Mutations in a nanobody against a ribosomal protein eL8/eL30/eS12/Gadd45 domain

The target was a ribosomal protein eL8/eL30/eS12/Gadd45 domain-containing protein from Eubacteriales.

Target sequence: MRPDKVLSMIGIAARAGSIASGEFSTEKAVKGGKACLVILAKDASQNTRKHFSDMCGYRHIPLYEYADKKQLGNCIGKECRASMAVTDQNLAGAIVKKLTETEQLNNGGNR

Starting nanobody, numbered sequentially along the chain: QVQLQESGGGLVQPGGSLRLSCAASGFTIDELYTYWVRQAPEKGLEWVSTIEPYGGSTYYKDSVKGRFTVSRDNAKNTLYLQMNSLKPEDAAQYYCATEVQDGGGSKSYRGQGTQVTVSS

The predicted pose of the binder on its target:
């Protein structure tokens, strides 16, 4: 089976020290201007979604929901994670490309 | 068992070129995400380039885009990083690595690295 493209790229980013994970570290990366992309688990709480959606929207940081807390944690070698920030711009761009390709293949939704 | 062995590092003048090799054993290099990271003494670990499995896309850090090319030779089970127009800031220990997804999580493998030094 082919590896999940999004989770694989997040894992690479983590190995390269370019992931801040967990609500506090994600928020710190966003407010400190280091976050280039925020990823939320689809099973994150409504409060978490609103918090990061408002914060990222105001700062023009891409925000995507993907996978669940267990999957996001596992791909970076940790337990459950509701949120994470990618702090390298090039890795973030590559991950966004995979996120949008996945949405197109799975949903066809925007068009 | 998964093994990665880097080679091809050395001393080069600014503007020069090197090709790094990463020989893989214990897995088929075309079936996994494989990537290059580097570590300079005071900079920490830095992602350089990734190549997707099965003939997929390549990705580069902005500062190396246009100068570095990642590729593989499936017959030799080897990953390459062609480095052109080298700059002093490219000097680092270079590692090739792969991610393997295993049941309950991911597992990262990388070699011992090869040193690239850029000086006049």
């Amino acid at each position: 089976m082919r590896p999940d493209k999004v989770l694989s790229m997040i894992g690479i980013a983590a190995r390269a020290g370019s992931i801040a994970s967990g609500e506090f570290s994600t928020e710190k990366a966003v407010k400190g201007g280091k976050a280039c992309l925020v990823i939320l688990a689809k099973d994150a709480s409504q409060n978490t979604r609103k918090h990061f959606s408002d914060m990222c929207g105001y700062r023009h940081i891409p925000l995507y929901e993907y996978a669940d807390k267990k999957q996001l944690g596992n791909c970076i070698g940790k337990e459950c994670r509701a949120s994470m920030a990618v702090t390298d711009q090039n890795l973030a761009g590559a991950i966004v490309k995979k996120l949008t390709e996945t949405e197109q293949l799975n949903n066809g939704g925007n068009r | 068992q998964v093994q990665l062995q880097e080679s091809g590092g050395g001393l080069v003048q600014p503007g020069g070129s090197l090709r790094l090799s990463c020989a893989a054993s214990g897995f088929t290099i075309d079936e996994l995400y494989t990537y290059w990271v580097r570590q300079a003494p005071e900079k920490g670990l830095e992602w350089v380039s990734t190549i997707e499995p099965y003939g997929g896309s390549t990705y580069y850090k902005d500062s190396v885009k246009g100068r570095f090319t990642v590729s593989r030779d499936n017959a030799k089970n080897t990953l390459y990083l062609q480095m052109n127009s080298l700059k002093p800031e490219d000097a680092a220990q270079y590692y090739c690595a792969t991610e393997v997804q295993d049941g309950g999580g991911s597992k990262s493998y990388r070699g011992q690295g090869t040193q690239v030094t850029v000086s006049s």

Every structure here was predicted, and every binding outcome was inferred from those structures without measurement.

The first candidate changed Q to N at position 101 in the binder's CDR3, where glutamine had made no consistent target contact. With this swap, the nanobody ended up a stronger predicted binder and became the baseline, the best design so far and the parent for further mutations. N101 packed against target L7 and formed backbone hydrogen bonds with target D4 and S8, while binder G103 gained one to target Q71. The shorter amide probably let the loop settle closer to the target.

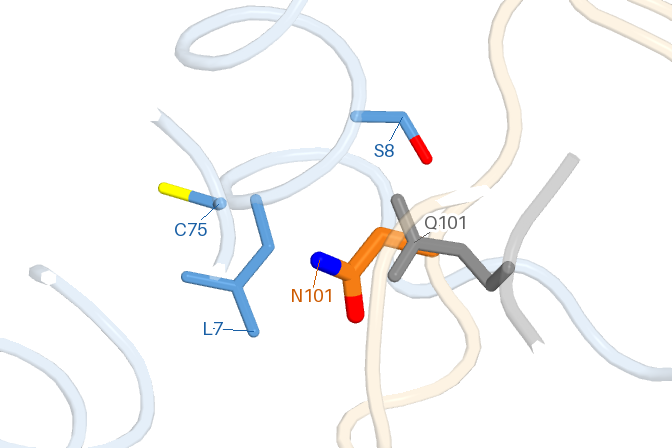
Q to N at position 101, with the old binder overlaid on the new pose: old side chain gray, new one orange, and target L7, S8 and C75 blue. In every panel, a dashed line is a polar contact in that particular model; the text counts only contacts that most of the models share.

The next mutation was Y to F at position 33 in CDR1, where tyrosine lay against the target's helical residues K5, S8, M9 and I12. Next to the baseline, this variant was predicted to bind better, and it was carried forward. Phenylalanine kept the same contacts, and binder E52 gained a salt bridge to target K5. Removing the hydroxyl may have lowered the cost of burying the ring on this partly nonpolar surface.

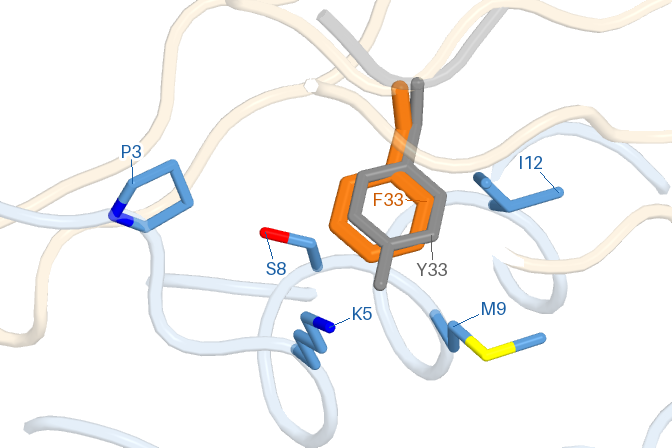
Y to F at position 33, with target P3, K5, S8, M9 and I12.

F to D at position 33 then replaced the ring that covered target K5, S8, M9 and I12. The predicted effect on affinity was strongly detrimental, and F33 stayed. Aspartate reached only target I12. A short, charged side chain probably left the patch poorly covered and was costly to withdraw from water.

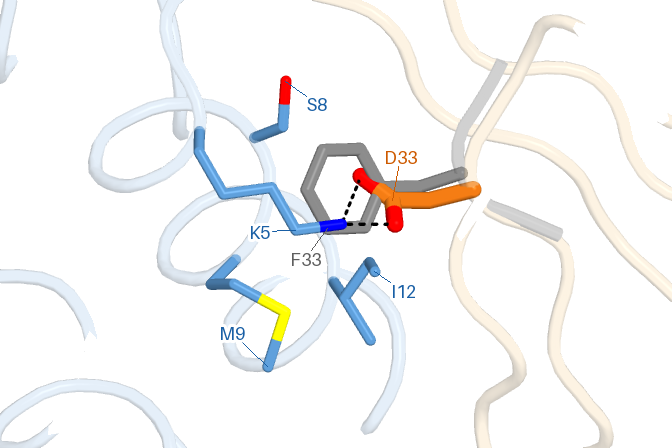
F to D at position 33, with target K5, S8, M9 and I12.

One candidate combined E to R at position 99 with S to T at position 106, both in CDR3. E99 had touched target S8, G11 and I12 and formed a salt bridge with target R15, to which binder S106 was hydrogen bonded. These swaps left a far weaker predicted binder, and neither was kept. The nanobody could not be placed reliably on the target. Repulsion between the new arginine and target R15 was a plausible cause, although the two mutations were not separated.

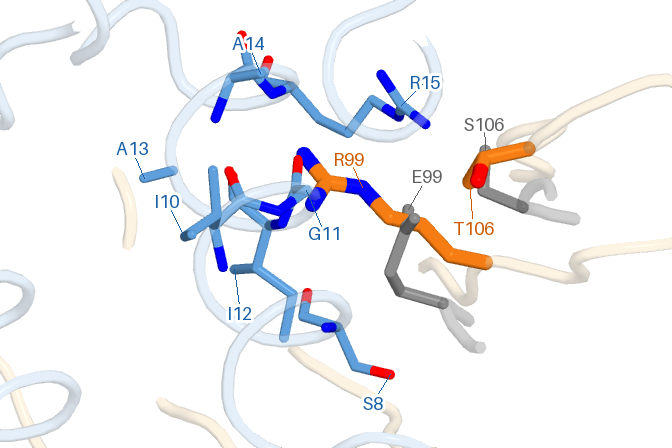
E to R at position 99 and S to T at position 106, overlaid on the earlier pose, with target S8 and I10 through R15.

E to Q at position 99 neutralized the glutamate that paired with target R15 and rested on S8, G11 and I12. Compared with the baseline, this variant was predicted to bind worse and was set aside. Glutamine still touched target G11 and R15 but could not form the salt bridge. Because the two side chains are similar in size, the result pointed to a need for negative charge.

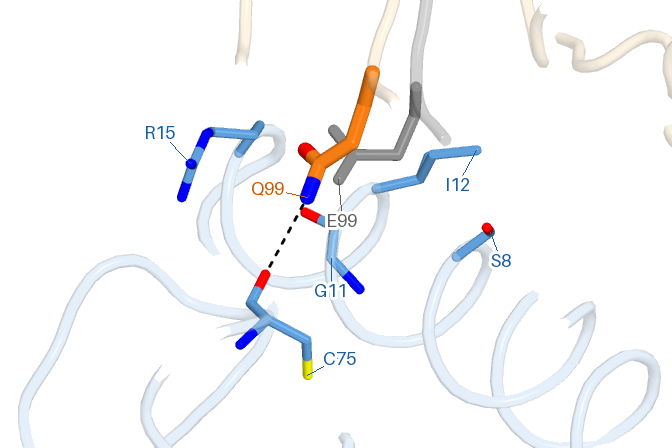
E to Q at position 99, with target S8, G11, I12, R15 and C75.

F to W at position 33 enlarged the CDR1 ring lying on target K5, S8, M9 and I12. The effect on computed affinity was severely detrimental, so phenylalanine was retained. Tryptophan touched the same residues, but binder D62 lost hydrogen bonding to target Q89 and its backbone bond to N90, and binder V100 left target P3. The extra bulk may have disturbed how the whole nanobody sat.

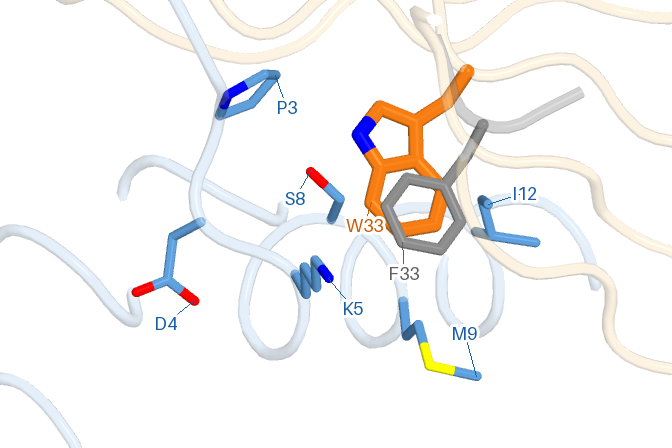
F to W at position 33, with target P3, D4, K5, S8, M9 and I12.

Another candidate paired T to N at position 34 in CDR1 with P to A at position 53 in CDR2. T34 had no stable target contact, and P53 only grazed target P3. With both swapped in, the nanobody became a stronger predicted binder and the new baseline. Neither position gained contacts, but binder N101 added a hydrogen bond to target N74 and packing against C75, while some contacts elsewhere lapsed. The benefit was probably indirect, through loop conformation, and could not be assigned to either mutation.

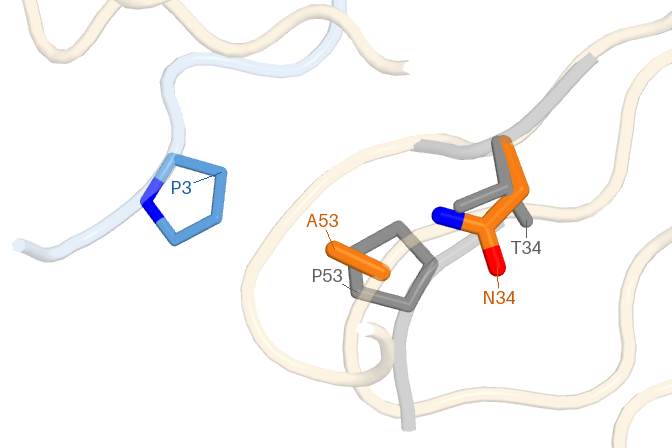
T to N at position 34 and P to A at position 53, with target P3.

Y to I at position 54 in CDR2 came together with N to V at position 101 in CDR3. Y54 had rested on target P3, while N101 engaged target D4, L7, S8, N74 and C75. Next to the baseline, this variant was predicted to bind far worse and was dropped. I54 made no lasting contact. V101 preserved the backbone bonds and packing but lost the hydrogen bond to target N74, and binder G103 lost its bond to target Q71. The missing ring, the missing amide or both could have been responsible.

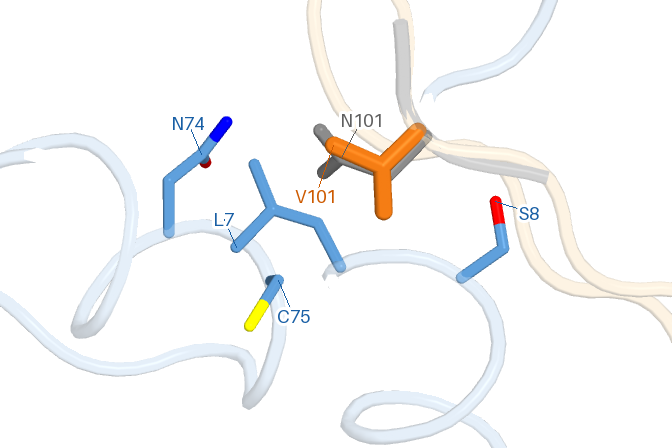
N to V at position 101, with target L7, S8, N74 and C75.

G to S at position 104 and S to Y at position 106 altered CDR3 residues that only brushed target N74 and, for S106, target R15. Their joint effect on predicted affinity was detrimental, and the baseline stood. Y106 packed against target L7 and C75 and made backbone hydrogen bonds with R15 and N74, but binder V100 lost target M1 and P3. The added contacts may have come at the expense of the fit at the target's N terminus.

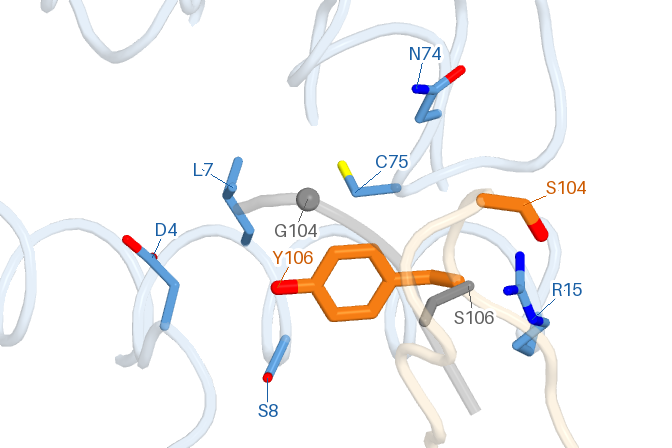
G to S at position 104 and S to Y at position 106, with target D4, L7, S8, R15, N74 and C75.

N to W at position 101 replaced the residue that hydrogen bonded with target D4, S8 and N74 and lay against L7 and C75. The swap produced a much weaker binder in the prediction and was not kept. Tryptophan retained the packing but none of those hydrogen bonds, and the bond from binder G103 to target Q71 also disappeared. The large ring probably held the loop backbone away from its partners.

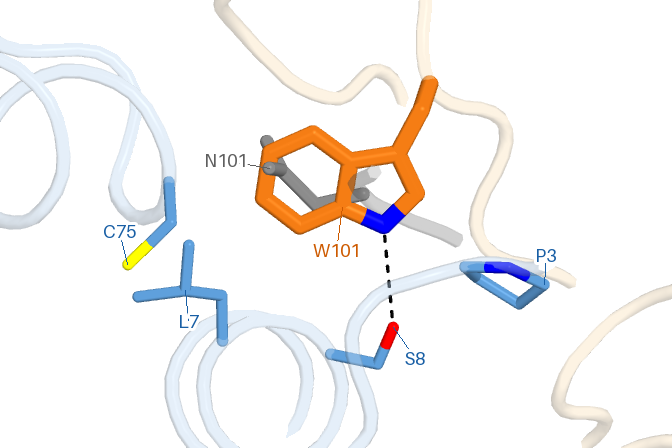
N to W at position 101, with the old binder overlaid on the new pose and target P3, L7, S8 and C75.

F to L at position 33 put an aliphatic side chain in place of the ring spanning target K5, S8, M9 and I12. Relative to the baseline, modelled binding was far worse, and F33 again stayed. Leucine reached only target S8 and I12, and binder Y59 lost its hydrogen bond to target K98. Hydrophobicity alone appeared insufficient without the reach and flat face of the ring.

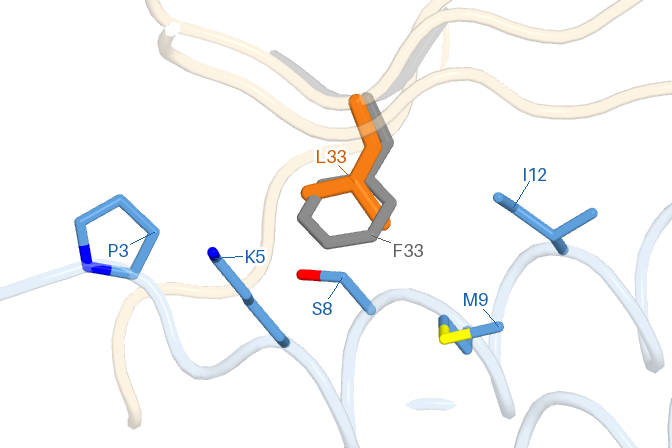
F to L at position 33, with target P3, K5, S8, M9 and I12.

G to Q at position 105 added a side chain where CDR3 had only skimmed target M1 and N74. No appreciable effect on affinity was predicted, and the baseline was unchanged. Glutamine touched those residues just as lightly, suggesting that it faced mostly solvent. A salt bridge appeared between binder K61 and target D88 without evident benefit.

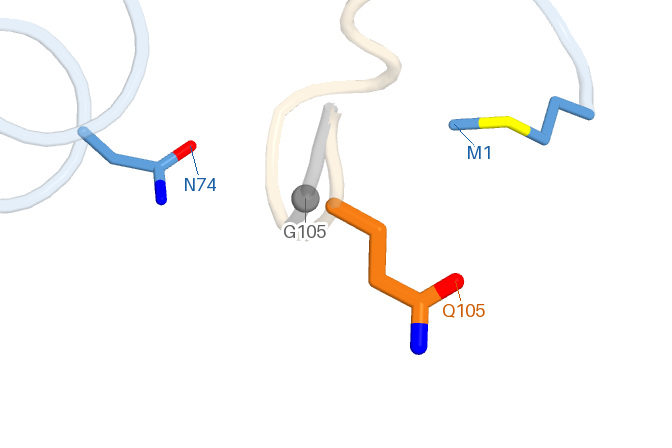
G to Q at position 105, with target M1 and N74.

D to N at position 102 removed the charge from a CDR3 residue resting on target M1. With this swap, the nanobody was predicted to bind much like the baseline, which was retained. Asparagine kept that contact, although binder V100 lost target M1 and binder N101 lost target C75. The negative charge seemed dispensable here.

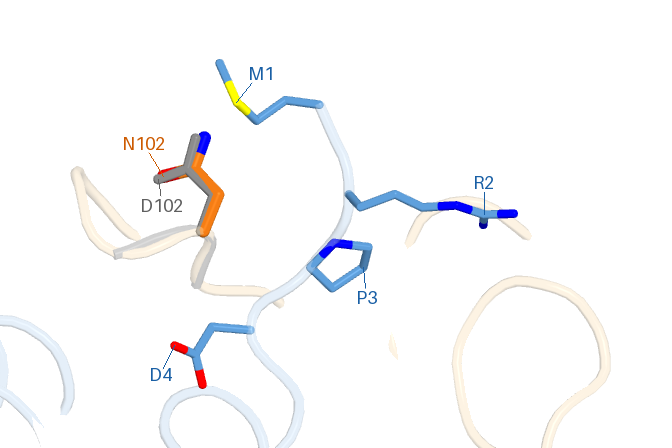
D to N at position 102, with target M1, R2, P3 and D4.

D to W at position 102 placed a much larger residue at the same contact with target M1. Next to the baseline, this variant was predicted to bind about equally well and was not adopted. Tryptophan also touched only target M1, while binder N101 lost its contacts with target N74 and C75. The position apparently had room for bulk but offered no net reward for it.

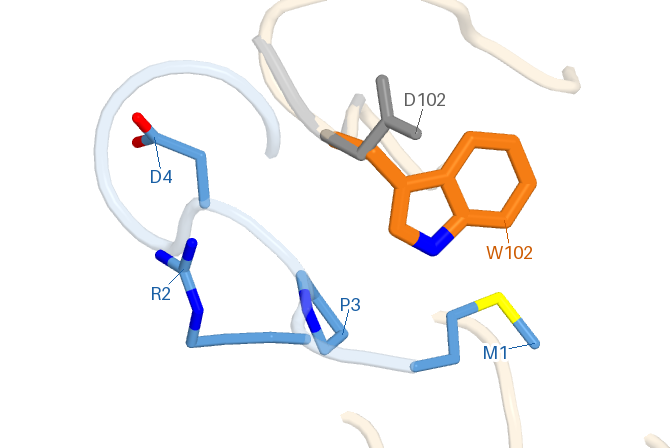
D to W at position 102, with target M1, R2, P3 and D4.

E to Q at position 52 neutralized the CDR2 glutamate that formed salt bridges with target K5 and K98. The expected effect on affinity was strongly detrimental, and E52 was kept. No reliable bound arrangement emerged, so new contacts could not be read. Since glutamine nearly preserves the shape, the charge between the target lysines was probably what mattered.

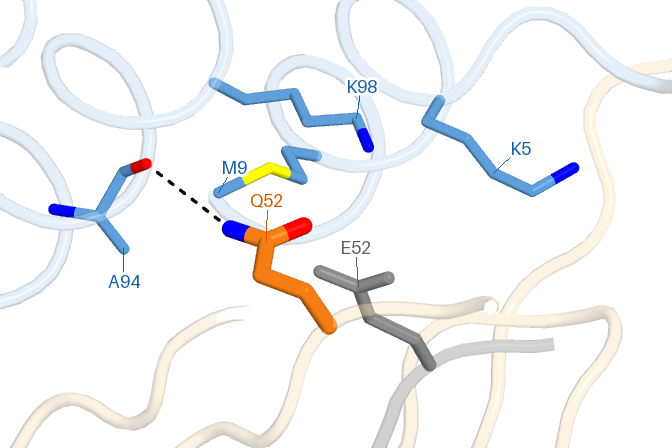
E to Q at position 52, with target K5, M9, A94 and K98.

G to S at position 104 was then made alone, at the CDR3 glycine that grazed target N74. The swap left predicted binding about level with the baseline and was not carried forward. Serine made no persistent target contact. This suggested that the earlier loss with the paired mutations had come from tyrosine at position 106, alone or in combination.

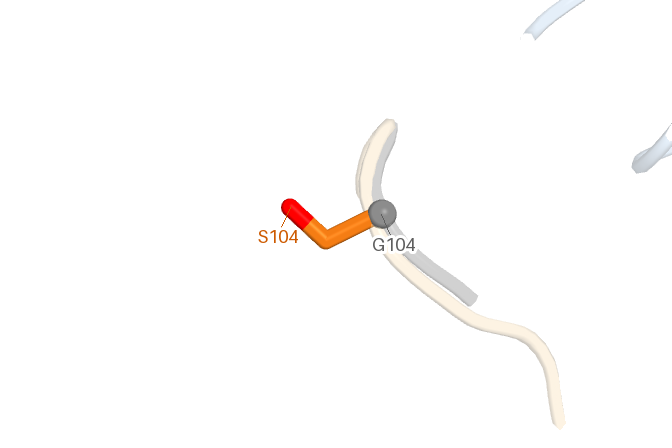
G to S at position 104, with no target residue near enough to be drawn.

D to P at position 102 introduced proline where aspartate had touched target M1. Compared with the baseline, the variant was predicted to bind worse and was discarded. Proline had no regular target contact, and binder V100 lost target M1 and P3. Because asparagine and tryptophan had been tolerated, the likely cause was proline's restriction of the backbone beside binder N101.

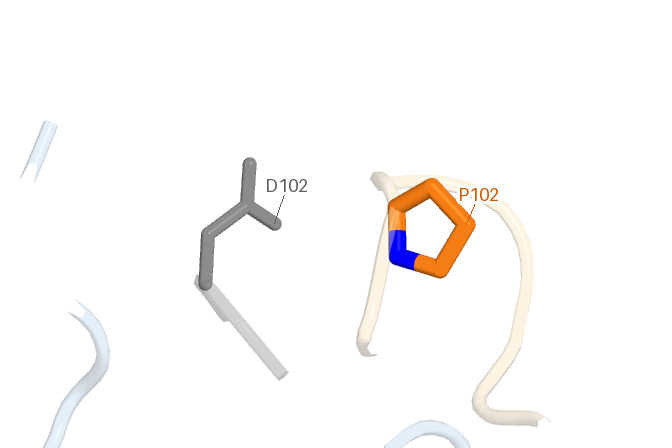
D to P at position 102, with the old binder overlaid on the new pose and no target residue near enough to be drawn.

E to F at position 99 replaced the CDR3 glutamate that lay against target G11 and I12 and paired with R15. The predicted effect on affinity was severely detrimental, and E99 remained. The candidate had no dependable placement on the target. As with glutamine and arginine, the acidic partner for target R15 was gone, and the ring may also have crowded the helix.

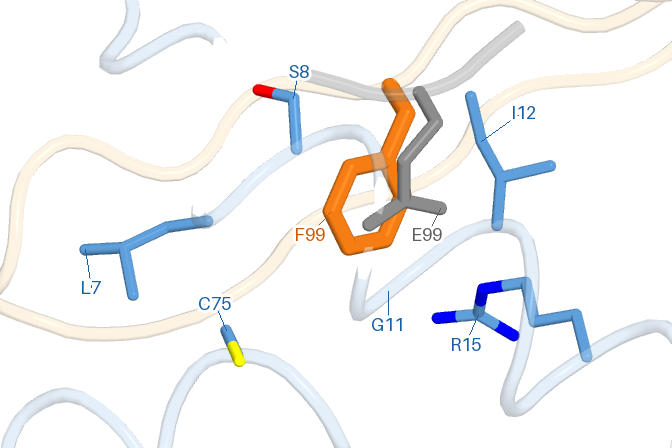
E to F at position 99, with target L7, S8, G11, I12, R15 and C75.

D to S at position 30 in CDR1 was combined with G to S at position 105 in CDR3. D30 had no consistent target contact, and G105 lightly touched target M1 and N74. With these swaps, the nanobody was expected to bind much like the baseline, which stayed in place. Neither serine added contacts, consistent with peripheral positions, although binder K61 again paired with target D88.

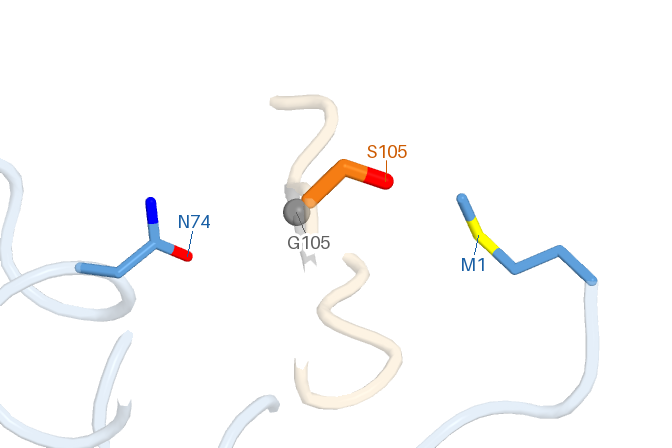
G to S at position 105, with target M1 and N74.

The best design overall carried Y to F at position 33, T to N at position 34, P to A at position 53 and Q to N at position 101. It was predicted to bind far better than the start, and its interface was modelled with confidence.

Final sequence: QVQLQESGGGLVQPGGSLRLSCAASGFTIDELFNYWVRQAPEKGLEWVSTIEAYGGSTYYKDSVKGRFTVSRDNAKNTLYLQMNSLKPEDAAQYYCATEVNDGGGSKSYRGQGTQVTVSS

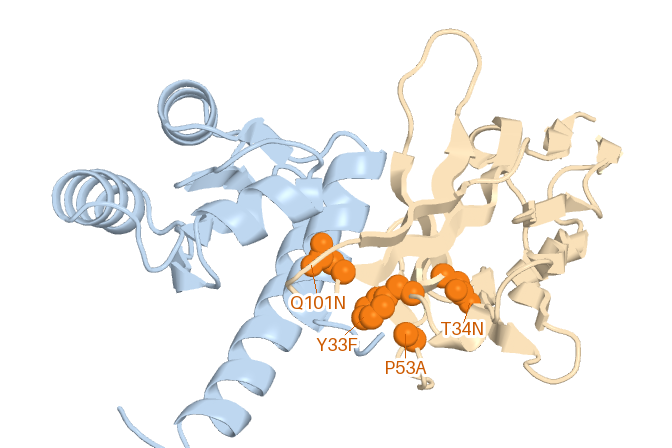
The final complex, with the target pale blue, the binder pale orange and side chains that differ from the start as orange spheres.

Taken together, the predictions favored a binder that covered the target's K5, S8, M9 and I12 with a phenyl ring and met the nearby positive charges with acids. At binder position 33, phenylalanine ranked above tyrosine and far above leucine, aspartate and tryptophan. Glutamate was favored at position 52, facing target K5 and K98, and at position 99, facing target R15. At position 101, asparagine's small amide suited backbone bonding to target D4 and S8 while also reaching N74. Binder N34 and A53 were favored as a pair. Binder Y35 on target I12 and R15, W47 and D62 around target N90, and Y59 on target A94 and K98 also formed part of the interface but were never varied.

The predictions tolerated the substitutions tried at binder positions 30, 104 and 105, and asparagine or tryptophan at 102, without gain. They disfavored removing either key acid, placing tryptophan at 33 or 101, introducing proline at 102 and, less certainly, placing tyrosine at 106.